Mutating a nanobody against nitrogen regulatory protein P-II

The target was nitrogen regulatory protein P-II from an unclassified Bacteroidota organism.

Target sequence: MKLITLLAIEIYKEDIINILKKAGVMTFSYSKITGYRDNTIEALNSNWFGTEMNESESVFFLAFVQESMVDKVFELTNSFNDAQSSTSHIHIASISVEKTN

Starting nanobody, numbered sequentially along the chain: QVQLVESGGGLVQAGDSLRLACAASGITERIKYMGWFRQAPGKEREYIARILVILDRPYYADSVKGRYTISRDNAKNTAYLQMNSLKPEDTANYYCAASESPSAKEFEEEWKYWGQGTQVTVSS

Modelled complex:
Amino acid sequence: MKLITLLAIEIYKEDIINILKKAGVMTFSYSKITGYRDNTIEALNSNWFGTEMNESESVFFLAFVQESMVDKVFELTNSFNDAQSSTSHIHIASISVEKTN
Amino acid sequence: QVQLVESGGGLVQAGDSLRLACAASGITERIKYMGWFRQAPGKEREYIARILVILDRPYYADSVKGRYTISRDNAKNTAYLQMNSLKPEDTANYYCAASESPSAKEFEEEWKYWGQGTQVTVSS
Repeated sequence: MKLITLLAIEIYKEDIINILKKAGVMTFSYSKITGYRDNTIEALNSNWFGTEMNESESVFFLAFVQESMVDKVFELTNSFNDAQSSTSHIHIASISVEKTN
Repeated sequence: QVQLVESGGGLVQAGDSLRLACAASGITERIKYMGWFRQAPGKEREYIARILVILDRPYYADSVKGRYTISRDNAKNTAYLQMNSLKPEDTANYYCAASESPSAKEFEEEWKYWGQGTQVTVSS
């Protein structure tokens, strides 16, 4: 059992839903969140934030998945990211679950 | 190894709609994108739209956004271009294309396979 997290700007919400469904992940939860990035001169182009404020409207997804589904979710997520002209990416992680019900 | 055959072009009046089809055959398992370009007389070939096959996710050039819709029928291995509210400036040869590159976007050298083209003429 793995826990997958996906984090992105809110405009990608429907794309993440599509990714999960296409991977066979039929049960997941998501919430609107505030993204934060300090806009100092540290030179990153992966800016979550299109305004003077350091905050952005973002979405966070959680799904418990069988380990066999993980590679497909990553493949679809990476394919989506490669297709965008923007540097704003869906950030995905897989977490090992020590104990679950 | 991939063949693309366009159909559906013709002569229409301004304001009309038209649907182009592109049937793909051959060894298509490596295709990442199907897309459409157009070329008006005396102009360079212009990117119009592409669809990411694995997700059926469409992308559009700004020049046609809101008027054109790209879609795909997986069972028929066919991509479609629905063109609405046609204008005389939409007159061109329309080409279907396919790419094996995961990074293919607007540049025609990123596209490996091309159809023969279908003429769309929009009269005023």

All structures and binding changes here were predicted by computer, and none was measured.

The first mutant was Arg50Tyr + Leu52Met + Arg57Lys, in the nanobody's CDR2. Arg50 had hydrogen-bonded to the backbone of target Ala83, Leu52 had rested on target Ser79, and Arg57 had formed a salt bridge with target Asp15. The prediction was severely impaired binding, so the starting design remained the baseline. No reliable pose emerged, and no single mutation could be blamed.

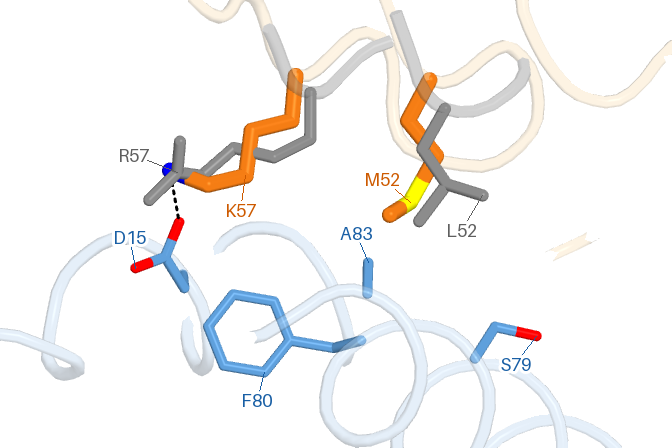
Arg57Lys and Leu52Met near target Asp15, Ser79, Phe80 and Ala83, with old side chains gray, new ones orange and target residues blue. In every panel, a dashed line is a polar contact in that particular model; the description keeps to bonds found in a majority of the models.

Leu52Ile + Ile54Arg + Pro102Arg changed Leu52, its neighbor Ile54, which lay against target Glu75 and Leu76, and a CDR3 proline that grazed target Asp82. What this did, basically, was cut predicted binding sharply. The complex could not be placed with confidence; a long, charged arginine may have suited the surface of Leu76 poorly.

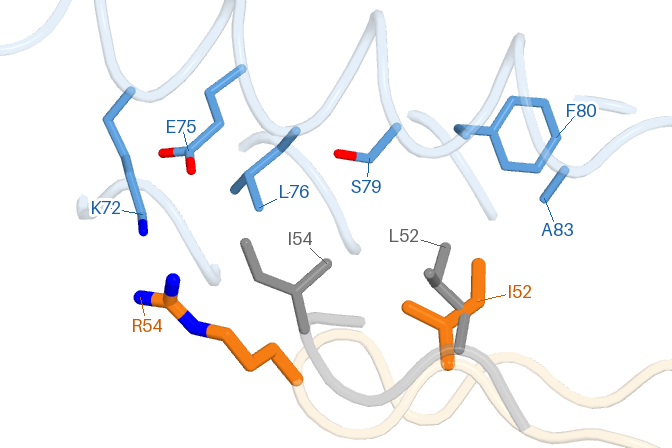
Ile54Arg and Leu52Ile, overlaid on the baseline pose, near target Glu75, Leu76 and Ser79.

Leu55His + Arg57Pro replaced the salt-bridging arginine and a CDR2 leucine nestled among target Ile19, Lys22, Leu76 and Phe80, its backbone hydrogen-bonded to target Asn18. The computed effect, judged against the baseline, was a large reduction in binding. The pose was uncertain. Histidine is polar for such a greasy site, and proline cannot pair with Asp15, so either could have been responsible.

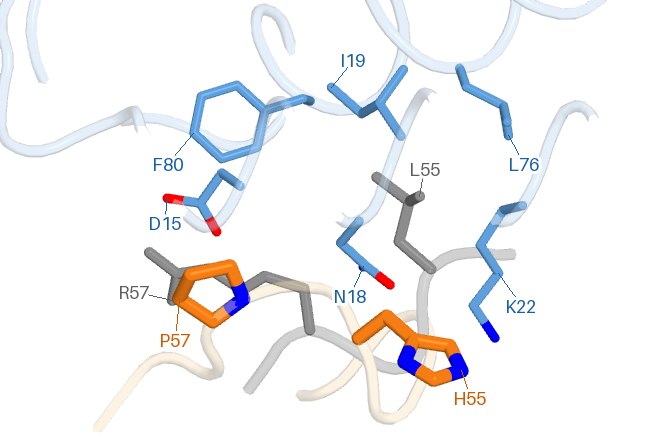
Leu55His and Arg57Pro, overlaid on the baseline pose, near target Asp15, Ile19, Leu76 and Phe80.

Leu52Phe changed only the leucine on target Ser79. The model returned greatly impaired binding and no dependable pose. A rigid ring perhaps fitted badly against the target helix in this setting.

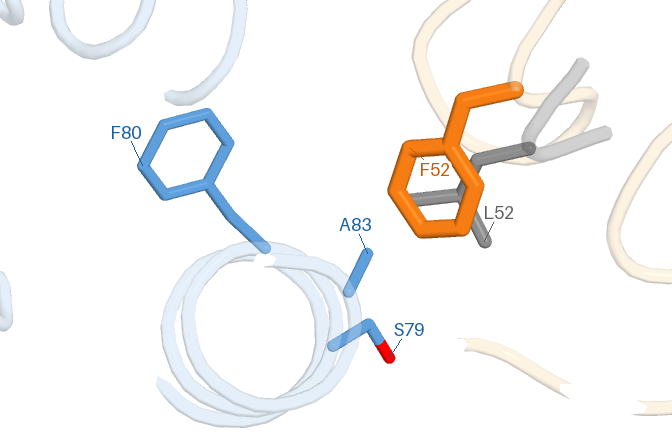
Leu52Phe beside target Ser79, Phe80 and Ala83.

Lys105Asn shortened a CDR3 side chain that brushed target residues Asp82 through Ser85. It reduced predicted binding, and the baseline stood. Asn105 made no lasting contact, the Arg50 hydrogen bond disappeared, and nanobody Tyr59 no longer packed against target Ala83 and Gln84. The long lysine apparently helped seat this edge of the interface.

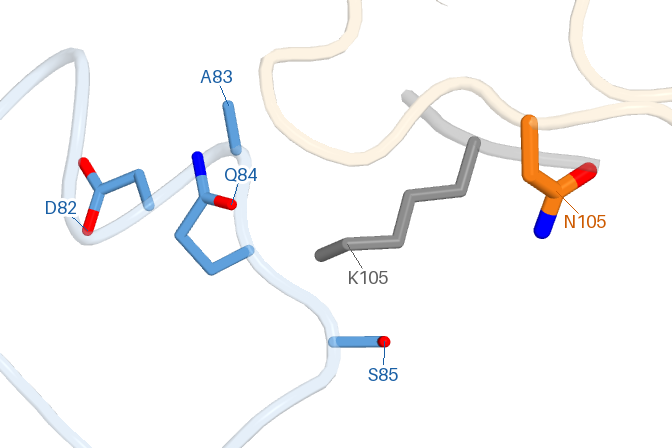
Lys105Asn beside target Asp82, Ala83, Gln84 and Ser85.

Ile54Val + Ser103Ala trimmed the isoleucine on target Glu75 and Leu76, along with a CDR3 serine that had no stable contact. The modelled effect was an improvement in binding, and this mutant became the baseline. Val54 kept only Leu76, Ala103 stayed clear of the target, and Tyr33 in CDR1 now reached target Ala83. The nanobody may have settled more snugly, though neither mutation was tested alone.

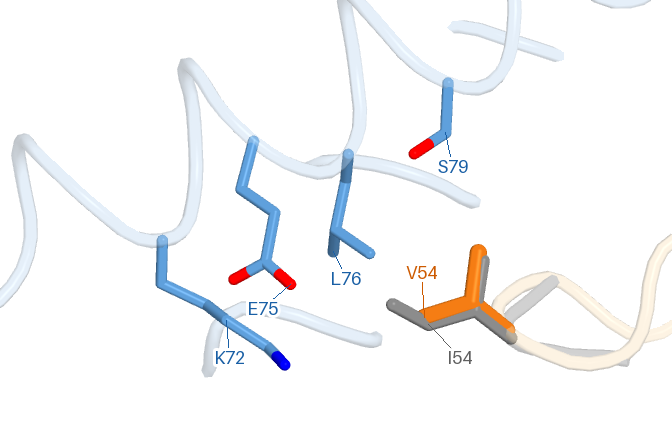
Ile54Val near target Lys72, Glu75, Leu76 and Ser79.

Pro102Ala + Trp111Tyr altered the proline at the edge of target Asp82 and a CDR3 tryptophan with no persistent target contact. Predicted binding was badly impaired, with no trustworthy pose. Such sparse contacts did not explain the loss, although either residue might have supported the loop's shape.

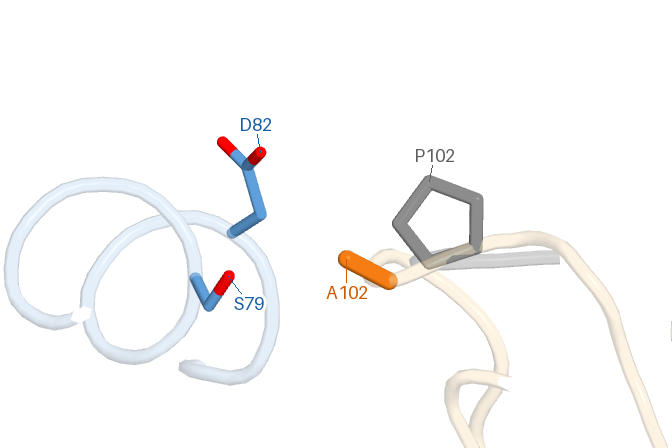
Pro102Ala near target Ser79 and Asp82.

Phe107Arg + Glu108Pro + Glu109Ser rewrote three CDR3 residues, none in steady contact with the target. This boosted predicted binding, and all three were carried into the new baseline. The replacements made no steady contact either, but nanobody Lys105 now packed against target Ala83. The benefit was probably indirect, perhaps through loop shape or the removal of negative charge.

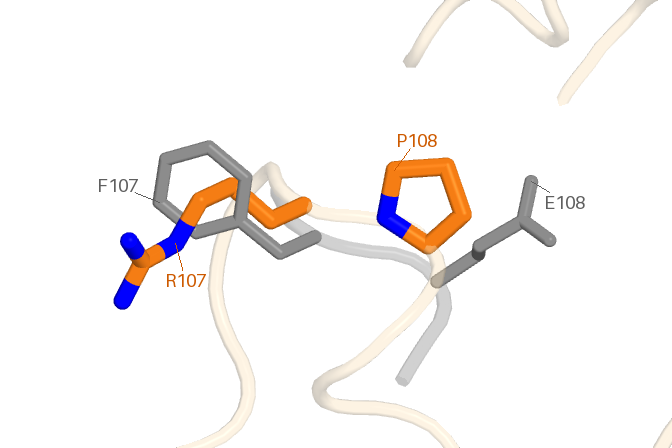
Phe107Arg and Glu108Pro, with no target residue near enough to be drawn.

Leu55Met changed only the leucine held among target Ile19, Lys22, Leu76 and Phe80. Relative to the baseline, the computed effect was a steep fall in binding. No convincing pose remained. Methionine is also hydrophobic, which suggested that the site needed leucine's compact, branched shape.

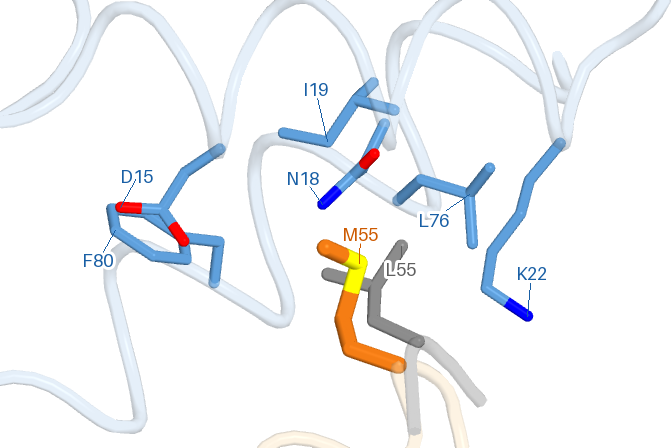
Leu55Met among target Ile19, Lys22, Leu76 and Phe80.

Leu55Phe put an aromatic ring in place of the same leucine. The model again gave much weaker binding and an unresolved pose. The ring was presumably too broad for the space between the target helices, another sign that shape mattered here.

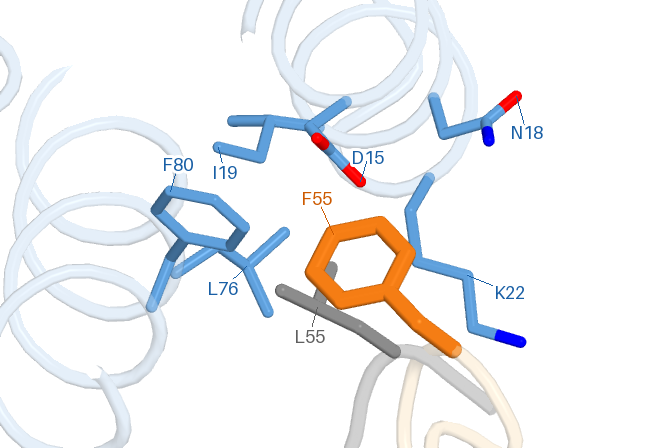
Leu55Phe among target Ile19, Lys22, Leu76 and Phe80.

Arg57Glu + Lys105Asn replaced the partner of target Asp15 and the lysine, which by now hydrogen-bonded to the backbone of target Asp82 and lay against Ala83 and Ser85. The pair lowered predicted binding drastically, leaving no credible pose. Glutamate would be expected to repel Asp15, and Lys105Asn had already been unfavorable alone.

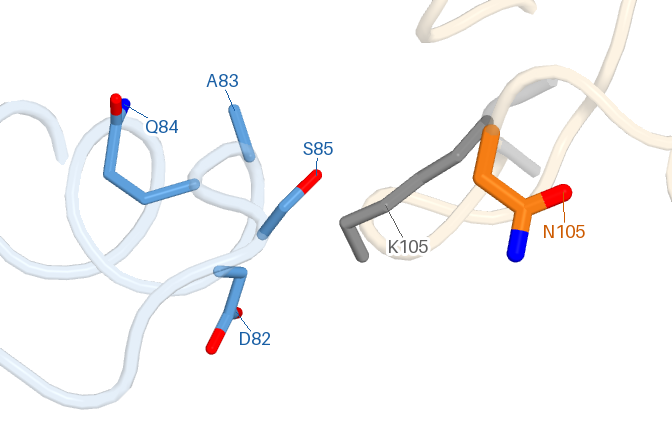
Lys105Asn, overlaid on the baseline pose, near target Asp82, Ala83, Gln84 and Ser85.

Tyr33Met exchanged the CDR1 ring resting on target Ala83 for a flexible chain. Its modelled effect on binding was an improvement, and it joined the baseline. Met33 kept the contact, and nanobody Leu52 now also packed on Ala83. Nanobody Pro102 gained packing against target Ser79 and a backbone-to-backbone hydrogen bond with Ala83. The slimmer side chain probably let the neighboring loops close in around that alanine.

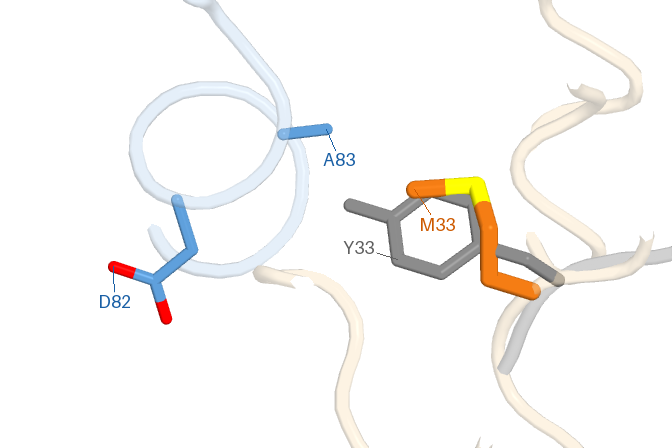
Tyr33Met beside target Asp82 and Ala83.

Leu52Ser + Asp56Asn + Ala103Lys changed the leucine on target Ala83, a CDR2 aspartate salt-bridged to target Lys22, and an alanine just reaching target Asp82. The prediction was greatly weakened binding. Ser52 only grazed Ser79, Asn56 lost Lys22, Val54 left Leu76, and Leu55 lost its Asn18 hydrogen bond and Ile19 contact. Lys103 packed against Asp82 and Arg50 gained a hydrogen bond to target Ser85, but these evidently could not offset a loosened CDR2.

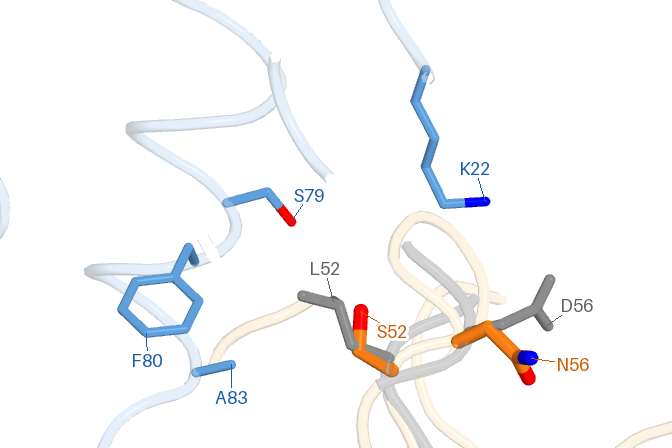
Leu52Ser and Asp56Asn near target Lys22, Ser79, Phe80 and Ala83.

Leu52Trp + Arg57Lys + Tyr59Phe altered the same leucine, the partner of target Asp15, and a CDR2 tyrosine that covered target Ala83 and Gln84 and hydrogen-bonded to the latter. Predicted binding went down, and the baseline was kept. Trp52 spread over target Ser79, Phe80 and Ala83, hydrogen-bonding to Ser79. Lys57 preserved the salt bridge, while Phe59 kept its packing but, lacking a hydroxyl, lost the hydrogen bond. Val54 and Leu55 both left target Leu76, and Leu55 lost its bond to Asn18. The bulky indole may have displaced the loop tip, though it was not tested alone.

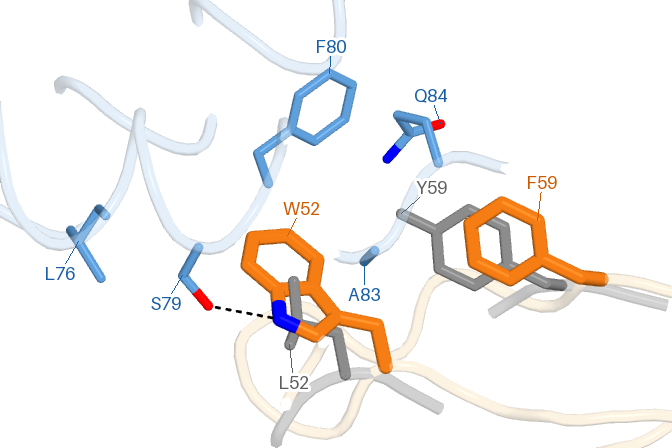
Leu52Trp and Tyr59Phe near target Leu76, Ser79, Phe80, Ala83 and Gln84.

Arg50Gly + Tyr59Val shrank the residues that hydrogen-bonded to the target's Ala83 backbone and Gln84. The computed effect was a large loss of binding. Neither replacement held any contact, and Met33 lost Ala83, Leu55 lost Lys22 and Pro102 lost Ser79, although Arg57 gained packing on target Asp15 and Phe80. The two long side chains together had probably anchored the end of the target helix.

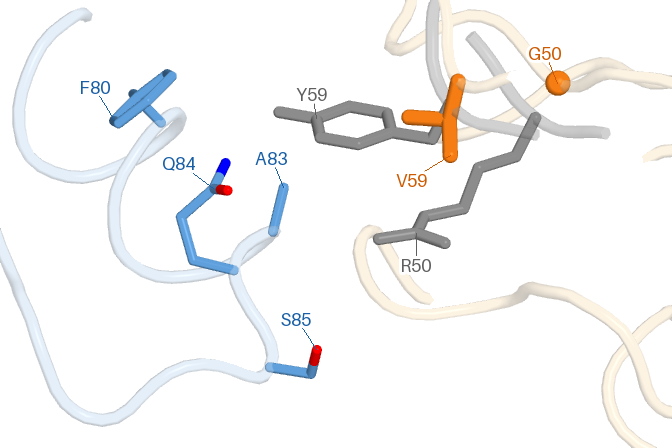
Tyr59Val and Arg50Gly near target Phe80, Ala83, Gln84 and Ser85.

Met33Ile + Leu55Asp + Pro102Gln replaced the methionine on target Ala83, the enclosed leucine, and the proline against target Ser79, Asp82 and Ala83. The model indicated severely impaired binding and gave no reliable pose. A carboxylate among target Ile19, Leu76 and Phe80 was a likely cause, though the other mutations may have contributed.

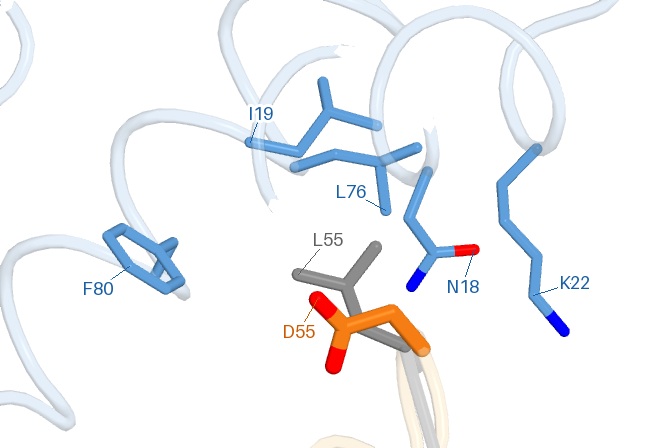
Leu55Asp, overlaid on the baseline pose, among target Ile19, Lys22, Leu76 and Phe80.

The best design therefore carried Tyr33Met + Ile54Val + Ser103Ala + Phe107Arg + Glu108Pro + Glu109Ser. It was predicted to bind far better than the starting nanobody, with a confidently modelled interface.

Final sequence: QVQLVESGGGLVQAGDSLRLACAASGITERIKMMGWFRQAPGKEREYIARILVVLDRPYYADSVKGRYTISRDNAKNTAYLQMNSLKPEDTANYYCAASESPAAKERPSEWKYWGQGTQVTVSS

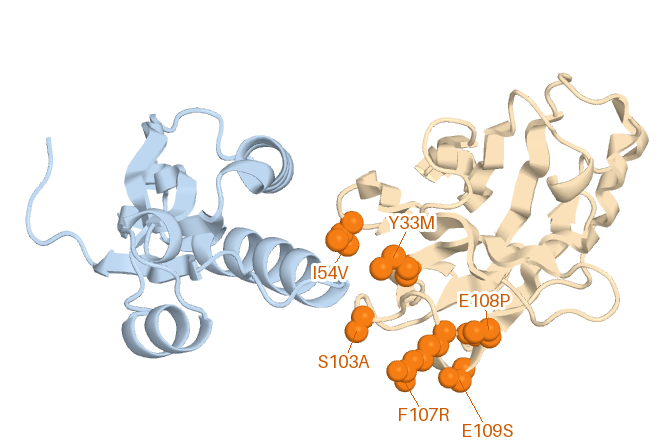
The final complex, with the target pale blue, the nanobody pale orange and side chains that differ from the start as orange spheres.

Overall, the predictions favored leucine at nanobody position 55, fitted among target Ile19, Lys22, Leu76 and Phe80, with a small hydrophobic residue at 54 on Leu76. Complementary charges flanked it: Asp56 for target Lys22 and Arg57 for target Asp15. Around target Ala83 they favored Met33, Leu52 and Pro102 for close packing, with the nanobody's Arg50, Tyr59, Lys105 and Glu106 hydrogen-bonding to the target's Ala83 backbone, Gln84, Asp82 backbone and Ser85, respectively. They argued against replacing Leu55, even conservatively, and against a ring at 52 or a shorter residue at 105. Mutants that removed the flanking charges or shrank residues 50 and 59 also fared poorly, though only combinations were tested. Predicted gains came from slimming residues beside these anchors and changing CDR3 residues outside the contact surface.